# Nanobody design against the Stenotrophomonas Abi-like protein

Target, Abi-like protein from Stenotrophomonas (possibly one domain): MAAYDALRRALSAERLSTYERIASTCGPDVTAESLYVWNMRMCGALMMPVHLCEVVTRNAAASALARQHGQQWPWNDAFRRRLPASSSTSARAALEQAASRATDTPGIVADLPMVFWQQLFTCRFDATLWIPALGTVLRHAPAAHPSVIRKAMHTDIGRIRHLHNRIAHHEPILERDLGADLAAIGRLIHARCPHTLSWLQRHERATTVLAASPLGARA

Starting nanobody, numbered sequentially along the chain: DVQLVESGGGLVQPGGSLRLSCAASGRTVSTYAMGWFRQAPGKAREFVVAIDTTGWTYDAVSLEGRFTISRDNAKNTVYLQINSLRPEDTAVYYCASNERKPGLGVTNPSLYDYWGQGTLVTVSS

Modelled complex:
């Protein structure tokens, strides 16, 4: 059709090819255009849950660091030496760069990328951070050894980082297990604050958009 | 087909404890999200606790940690442990399962596919 050909030119054949392929495996009522629209709506709806999840998770990790290394933890030598330092893109380099740009700890927390925070959820930090502090800063995590909870959170954070990166680069997300993505967001927020999760649930639309997925129409 | 049967309700005094059971058939409790909800007279069903397929548990903040979910895979049963019972805990308690992955909707009763008939818990003075 002429209207679809115009969309194809505007978006590129390459970008639409994923949706055309997926539509070809679905019933006749599912079109590449409808999948593209749904994917855009789903990306938009996910930004609120992703935003809140990242803020909550960063603040929990920062609270743990403050408990173990003090309010000036970004400048604490023992903590800095614990960070991997194998390259200019290392966690230590990221912290040193953020500390050179900011005047206080809250500014550094806001400036550090999620990959920095995910790296804290590795076994390297169990003895100095998670064993002593996890139960205090993540009071609503399941009853389990801190290393078990920390490892589960590392996996969940990685999942959400990958989701966020695909959304930010305008890549398709419709083939992802988005239910598992939302579950990971729910676990991360709940571990810190069940009230905040309840608050998100009253305002988010991702659950509704996912329930309306055209891919549920596949035979 | 899928059946959820609650049991263990009854009359208890304030400060007491009670364990409710939800026996499942036609569905394996470890492969779906399972939840407990309650409904006091004249009120909407409200979330109490849930357990997802990874074993992660969720509880309602207003219940102050007094409610705990667990499951026994060998008996295909989930449990609700209720401690420090208060008169406001008087309600019909329902077991429910969510056939979809739990997502953020784990606490939303409208997203659960199957429900038991409920068991009454009465807390008196």
């Amino acid at each position: 059709m002429a209207a679809y050909d115009a969309l194809r030119r505007a978006l590129s054949a390459e970008r639409l090819s994923t949706y055309e392929r997926i539509a070809s495996t679905c019933g006749p009522d599912v079109t590449a255009e409808s999948l593209y629209v749904w994917n855009m709506r789903m990306c938009g709806a996910l930004m609120m849950p992703v935003h809140l999840c990242e803020v909550v998770t960063r603040n929990a990790a920062a609270s743990a660091l403050a408990r173990q290394h003090g309010q000036q933890w970004p400048w604490n030598d023992a903590f800095r030496r614990r960070l991997p330092a194998s390259s200019s893109t290392s966690a230590r380099a990221a912290l040193e760069q953020a500390a050179s740009r900011a005047t206080d700890t809250p500014g550094i927390v806001a400036d550090l990328p999620m990959v920095f925070w995910q790296q804290l959820f590795t076994c390297r930090f169990d003895a100095t951070l998670w064993i002593p502090a996890l139960g205090t800063v993540l009071r609503h995590a399941p009853a389990a050894h801190p290393s078990v909870i920390r490892k589960a959170m590392h996996t969940d954070i990685g999942r959400i980082r990958h989701l966020h990166n695909r959304i930010a680069h305008h890549e398709p997300i419709l083939e992802r297990d988005l239910g598992a993505d939302l579950a990971a967001i729910g676990r991360l927020i709940h571990a810190r604050c069940p009230h905040t999760l309840s608050w998100l649930q009253r305002h988010e639309r991702a659950t509704t958009v996912l329930a309306a997925s055209p891919l549920g129409a596949r035979a | 087909d899928v059946q959820l049967v609650e049991s263990g309700g009854g009359l208890v005094q304030p400060g007491g404890s009670l364990r409710l059971s939800c026996a499942a058939s036609g569905r394996t409790v470890s492969t779906y999200a399972m939840g407990w909800f309650r409904q006091a007279p004249g009120k909407a069903r409200e979330f109490v606790v849930a357990i997802d397929t990874t074993g992660w548990t969720y509880d309602a903040v207003s219940l102050e940690g007094r409610f705990t979910i667990s499951r026994d895979n060998a008996k295909n049963t989930v449990y609700l442990q209720i401690n420090s019972l208060r008169p406001e805990d008087t309600a019909v308690y329902y077991c429910a399962s969510n056939e979809r992955k739990p997502g953020l909707g784990v606490t939303n009763p409208s997203l659960y596919d199957y429900w038991g008939q409920g068991t009454l818990v009465t807390v008196s003075s």

All structures and binding outcomes here were computed, and none were measured.

## 1. Asp52→Tyr and Trp56→Glu

In the binder's CDR2, Asp52 formed a salt bridge with target Arg187, and Trp56 lay against target Ala141, Pro142, Arg187 and Ala191. In the prediction, this variant looked like a far worse binder than the starting design.

It could not be placed reliably on the target. Removing both a charge pair and a broad aromatic contact probably left CDR2 poorly anchored.

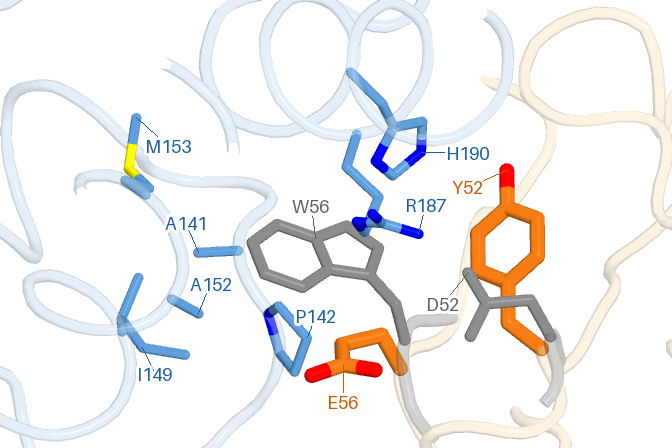
Asp52→Tyr and Trp56→Glu, overlaid on the earlier pose near target Ala141, Pro142 and Arg187, with old side chains gray, new ones orange and target residues blue. Throughout, dashed lines are the polar contacts of just the one model drawn; the text follows the consensus of the predictions, so the two can differ.

## 2. Tyr58→Asn and Leu111→Ser

Tyr58 in CDR2 rested on target Arg187 and His190, while Leu111 in CDR3 grazed target Thr207. The mutations appeared detrimental to predicted binding.

No dependable pose emerged. Both replacements were smaller and polar, so lost packing surface was a plausible cause.

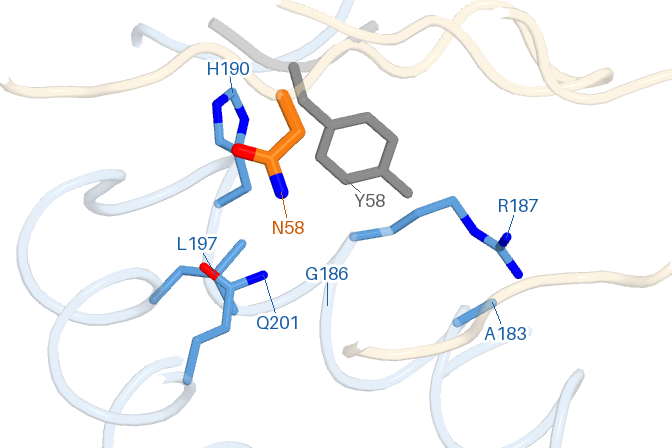
Tyr58→Asn beside target Gly186, Arg187 and His190.

## 3. Asp52→Trp and Leu104→Asn

Asp52 paired with target Arg187. Leu104 in CDR3 sat among target Pro49, Leu182, Ile185, Leu200 and Glu204, its backbone hydrogen-bonded to Gln201. Computed affinity following these mutations turned out lower.

The binding position became uncertain. Tryptophan could not supply the negative charge, and asparagine probably suited the largely hydrophobic pocket poorly.

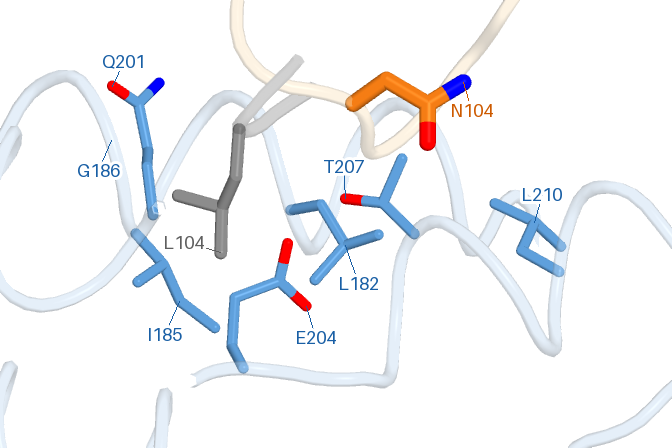
Leu104→Asn, overlaid on the earlier pose near target Leu182, Ile185 and Glu204.

## 4. Lys101→Gly and Thr107→Ile

In CDR3, Lys101 packed against target Asp177 and formed a salt bridge with it, while Thr107 hydrogen-bonded to target Gln201. With these mutations, predicted binding went up, and the variant became the running best.

Gly101 made no lasting contact, and Ile107 leaned on Gln201. The salt bridge was evidently dispensable. Glycine may have let the loop settle better, but the two effects were not separated.

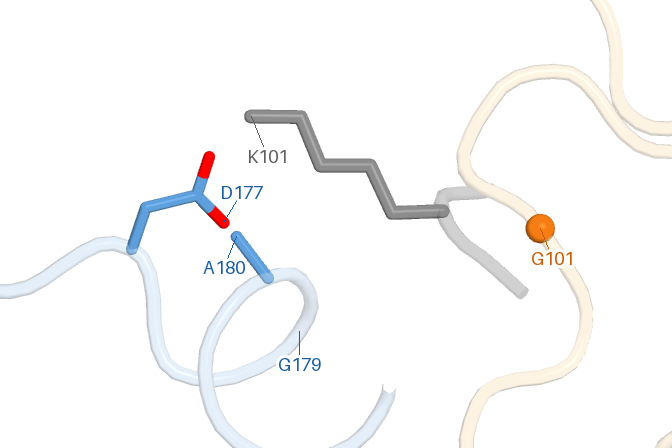
Lys101→Gly beside target Asp177, Gly179 and Ala180.

## 5. Asp52→Ser and Tyr58→Arg

Asp52 still paired with target Arg187, and Tyr58 lay on target His190. Compared with the running best, the mutations produced much looser modelled binding.

The model found no convincing pose. Removing an acid and adding a positive charge near Arg187 may have turned attraction into repulsion.

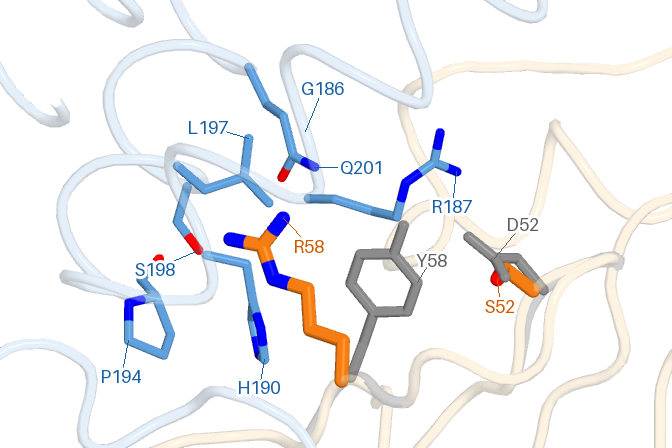
Asp52→Ser and Tyr58→Arg, overlaid on the earlier pose near target Arg187 and His190.

## 6. Trp56→Val and Ile107→Thr

Trp56 covered target Ala141, Pro142, Arg187 and Ala191, and Ile107 touched target Gln201. The variant looked like a far worse binder than the running best in the prediction.

Its placement was unresolved. Threonine had already supported an interface in the starting design, so suspicion fell on valine, which was probably too small to replace the indole ring.

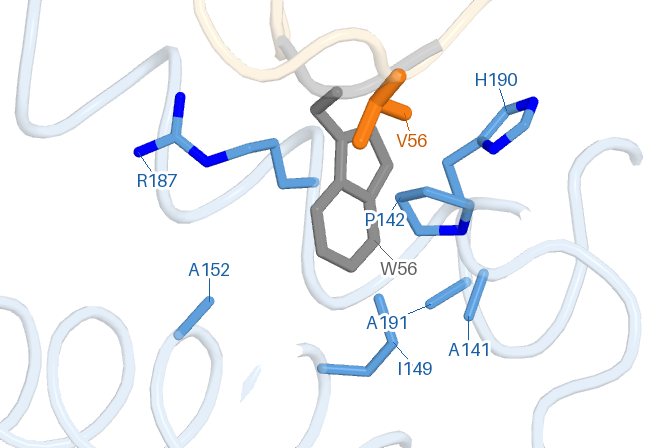
Trp56→Val beside target Ala141, Pro142, Arg187 and Ala191.

## 7. Val106→Ser and Ile107→Thr

Both CDR3 residues faced target Gln201, with Val106 brushing it and Ile107 packed against it. The mutations appeared highly beneficial to predicted binding, and both were carried forward.

Ser106 hydrogen-bonded to Gln201, and Thr107 kept the packing contact. Binder Tyr58 gained contact with target Gly186, while binder Leu104 reached target Thr207 and made a backbone-to-backbone hydrogen bond with target Leu182. Small hydroxyl side chains probably suited the glutamine's amide and helped seat the loop.

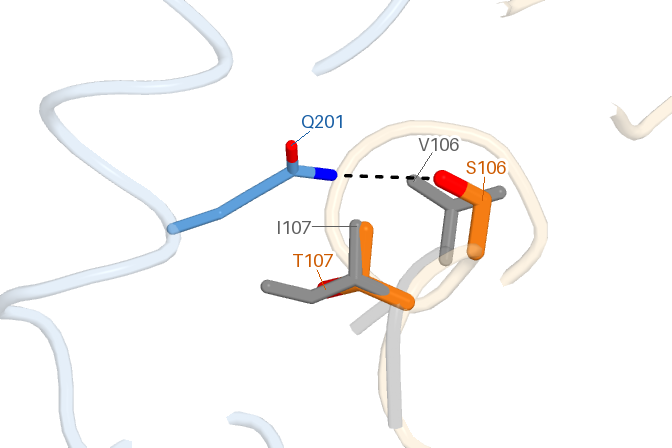
Val106→Ser and Ile107→Thr beside target Gln201, with the old binder overlaid on the new pose.

## 8. Leu104→Phe and Gly105→Glu

Leu104 nestled among target Pro49, Leu182, Leu200, Glu204 and Thr207, with backbone hydrogen bonds to Leu182 and Gln201. Gly105 skimmed target Thr207. Predicted affinity turned out much lower.

No reliable pose remained. The ring may have overfilled the pocket, or glutamate may have crowded the loop and brought a like charge near target Glu204.

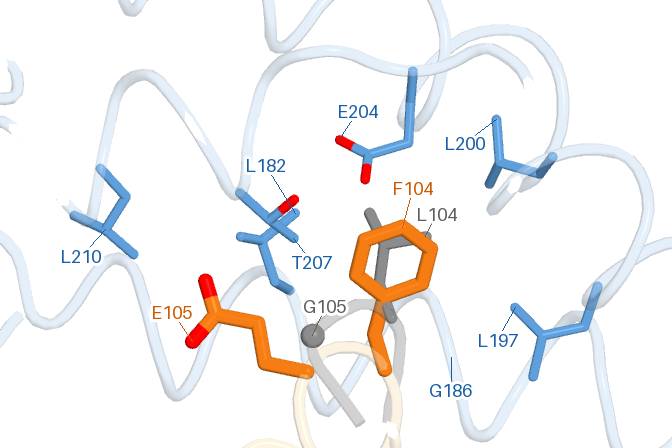
Leu104→Phe and Gly105→Glu beside target Leu182, Leu200, Glu204 and Thr207.

## 9. Asp59→Leu and Gly103→Ser

Asp59 in CDR2 lightly touched target His190, and Gly103 in CDR3 skimmed target Leu182, Ala183, Gly186 and Gln201. Computed binding went sharply down against the running best.

Leu59 had no persistent contact, and Ser103 pressed on Leu182. Binder Tyr58 lost target Gly186, and the hydrogen bonds from binder Ser106 to target Gln201 and binder Asn108 to target Thr207 disappeared. Even a small side chain at 103 may have displaced the loop, although Leu59 could have contributed.

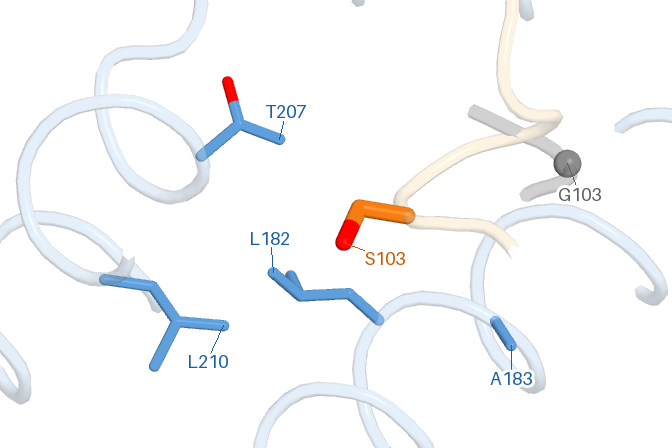
Gly103→Ser near target Leu182 and Ala183, with the old binder overlaid on the new pose.

## 10. Asp59→Glu and Glu99→Leu

Asp59 grazed target His190, and Glu99 in CDR3 had no regular partner on the target. The mutations produced tighter predicted binding, making this variant the running best.

Neither new residue touched the target consistently, so the contacts did not explain the gain.

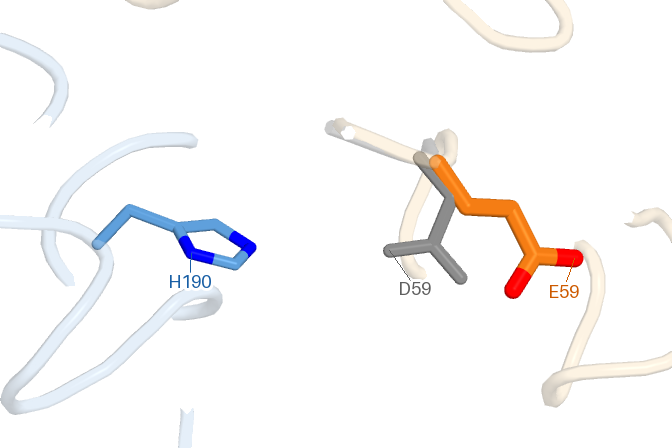
Asp59→Glu beside target His190.

## 11. Gly101→Leu and Ser110→Trp

In CDR3, Gly101 lay just against target Gly179, Leu182 and Ala183, and Ser110 brushed target Ala211. As modelled, the variant looked like a much worse binder than the running best.

Leu101 found no stable contact, and Trp110 only grazed target Thr208. Binder Pro102 gained contact with target Leu182, but binder Leu111 lost target Leu210. The added bulk probably disturbed CDR3 while burying little surface.

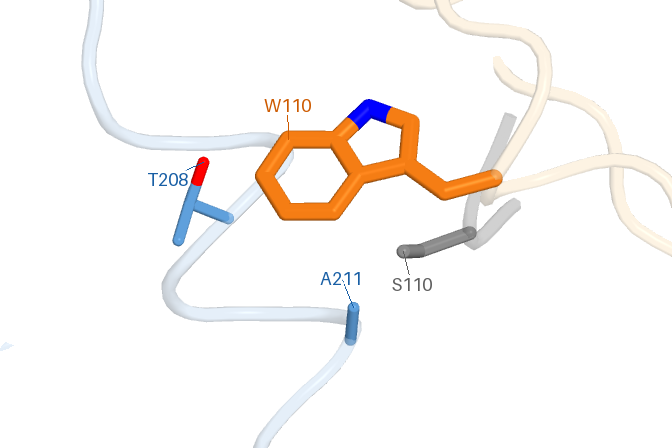
Ser110→Trp beside target Thr208 and Ala211.

## 12. Gly105→Tyr and Asn108→Leu

Gly105 skimmed target Thr207, while Asn108, also in CDR3, packed against that threonine and hydrogen-bonded to it. The mutations appeared severely detrimental to predicted binding.

The complex had no well-defined arrangement. Leucine could not make a side-chain hydrogen bond, and tyrosine may have been too large for the glycine's place.

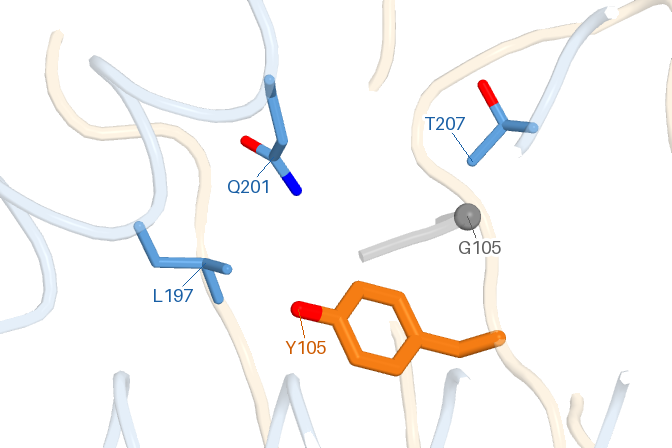
Gly105→Tyr, overlaid on the earlier pose near target Leu197, Gln201 and Thr207.

## 13. Tyr58→Pro and Leu104→Tyr

Tyr58 lay across target Gly186, His190 and Leu197, and Leu104 contacted target Pro49, Leu200 and Glu204. Computed affinity turned out far lower.

No trustworthy pose was found. Proline removed the aromatic surface and may have distorted CDR2, while tyrosine was probably too bulky and polar for the leucine's pocket.

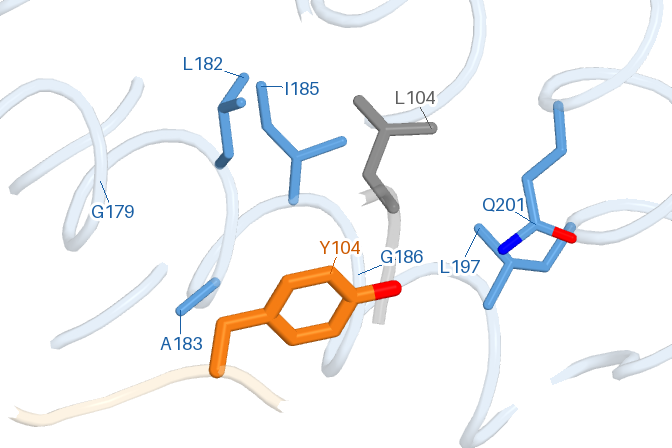
Leu104→Tyr, overlaid on the earlier pose near target Leu182, Ile185 and Gln201.

## 14. Asp52→Glu and Gly103→Lys

Asp52 formed its salt bridge with target Arg187, and the Gly103 backbone hydrogen-bonded to target Gln201. Predicted binding went steeply down against the running best.

Glu52 kept the salt bridge and packed on Arg187, but Lys103 only brushed target Gly179, Leu182 and Ala183, and the pose shifted. Binder Pro102 picked up target Ala180, and binder Leu104 traded target Pro49 for Ile185 and Leu197. Binder Val61 lost target Ser198, and binder Asn108 lost its hydrogen bond to target Thr207. Crowding at 103 was a likely cause, though the longer acid may also have moved the binder.

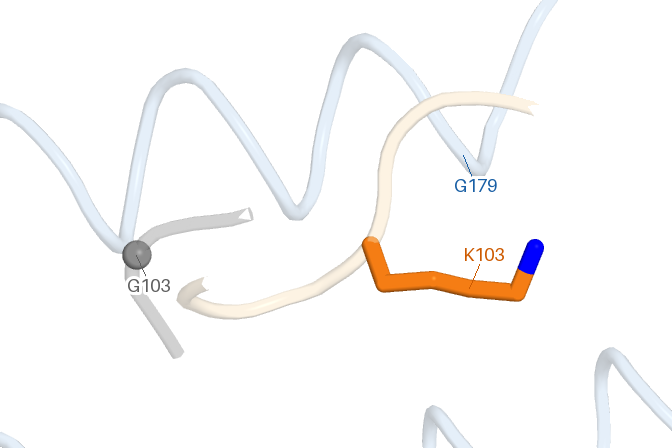
Gly103→Lys near target Gly179, with the old binder overlaid on the new pose.

## Best design and what the target favors

The best design was variant 10: DVQLVESGGGLVQPGGSLRLSCAASGRTVSTYAMGWFRQAPGKAREFVVAIDTTGWTYEAVSLEGRFTISRDNAKNTVYLQINSLRPEDTAVYYCASNLRGPGLGSTNPSLYDYWGQGTLVTVSS

It carried Asp59→Glu, Glu99→Leu, Lys101→Gly and Val106→Ser, with position 107 back at threonine. Its modelled interface was confident, and its predicted binding was far better than at the start.

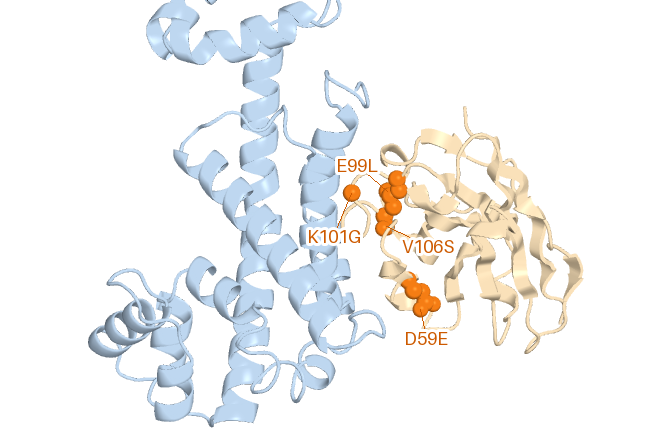
The whole final complex, with the target pale blue, the binder pale orange and side chains differing from the start as orange spheres.

Because mutations came in pairs, preferences at single positions remained inferences. In CDR2, the predictions favored aspartate at 52 opposite target Arg187, tryptophan at 56 over target Ala141, Pro142, Arg187 and Ala191, and tyrosine at 58 against helical target residues Gly186, His190 and Leu197. Framework Val61 added packing on target Pro194, His195 and Ser198.

In CDR3, they favored leucine at 104 in the pocket by target Pro49, Leu200 and Glu204, with glycines at 101, 103 and 105 and Pro102 resting on target Ala183. Small hydroxyl residues at 106 and 107 suited the surface around target Gln201, although the Ser106 hydrogen bond was not among the final design's main contacts. Binder Asn108 hydrogen-bonded to target Thr207, and binder Leu111 covered target Thr207, Leu210 and Ala211.

The predictions argued against removing the acid at 52 or the rings at 56 and 58, putting polar or aromatic residues at 104, and adding bulk at the CDR3 glycines.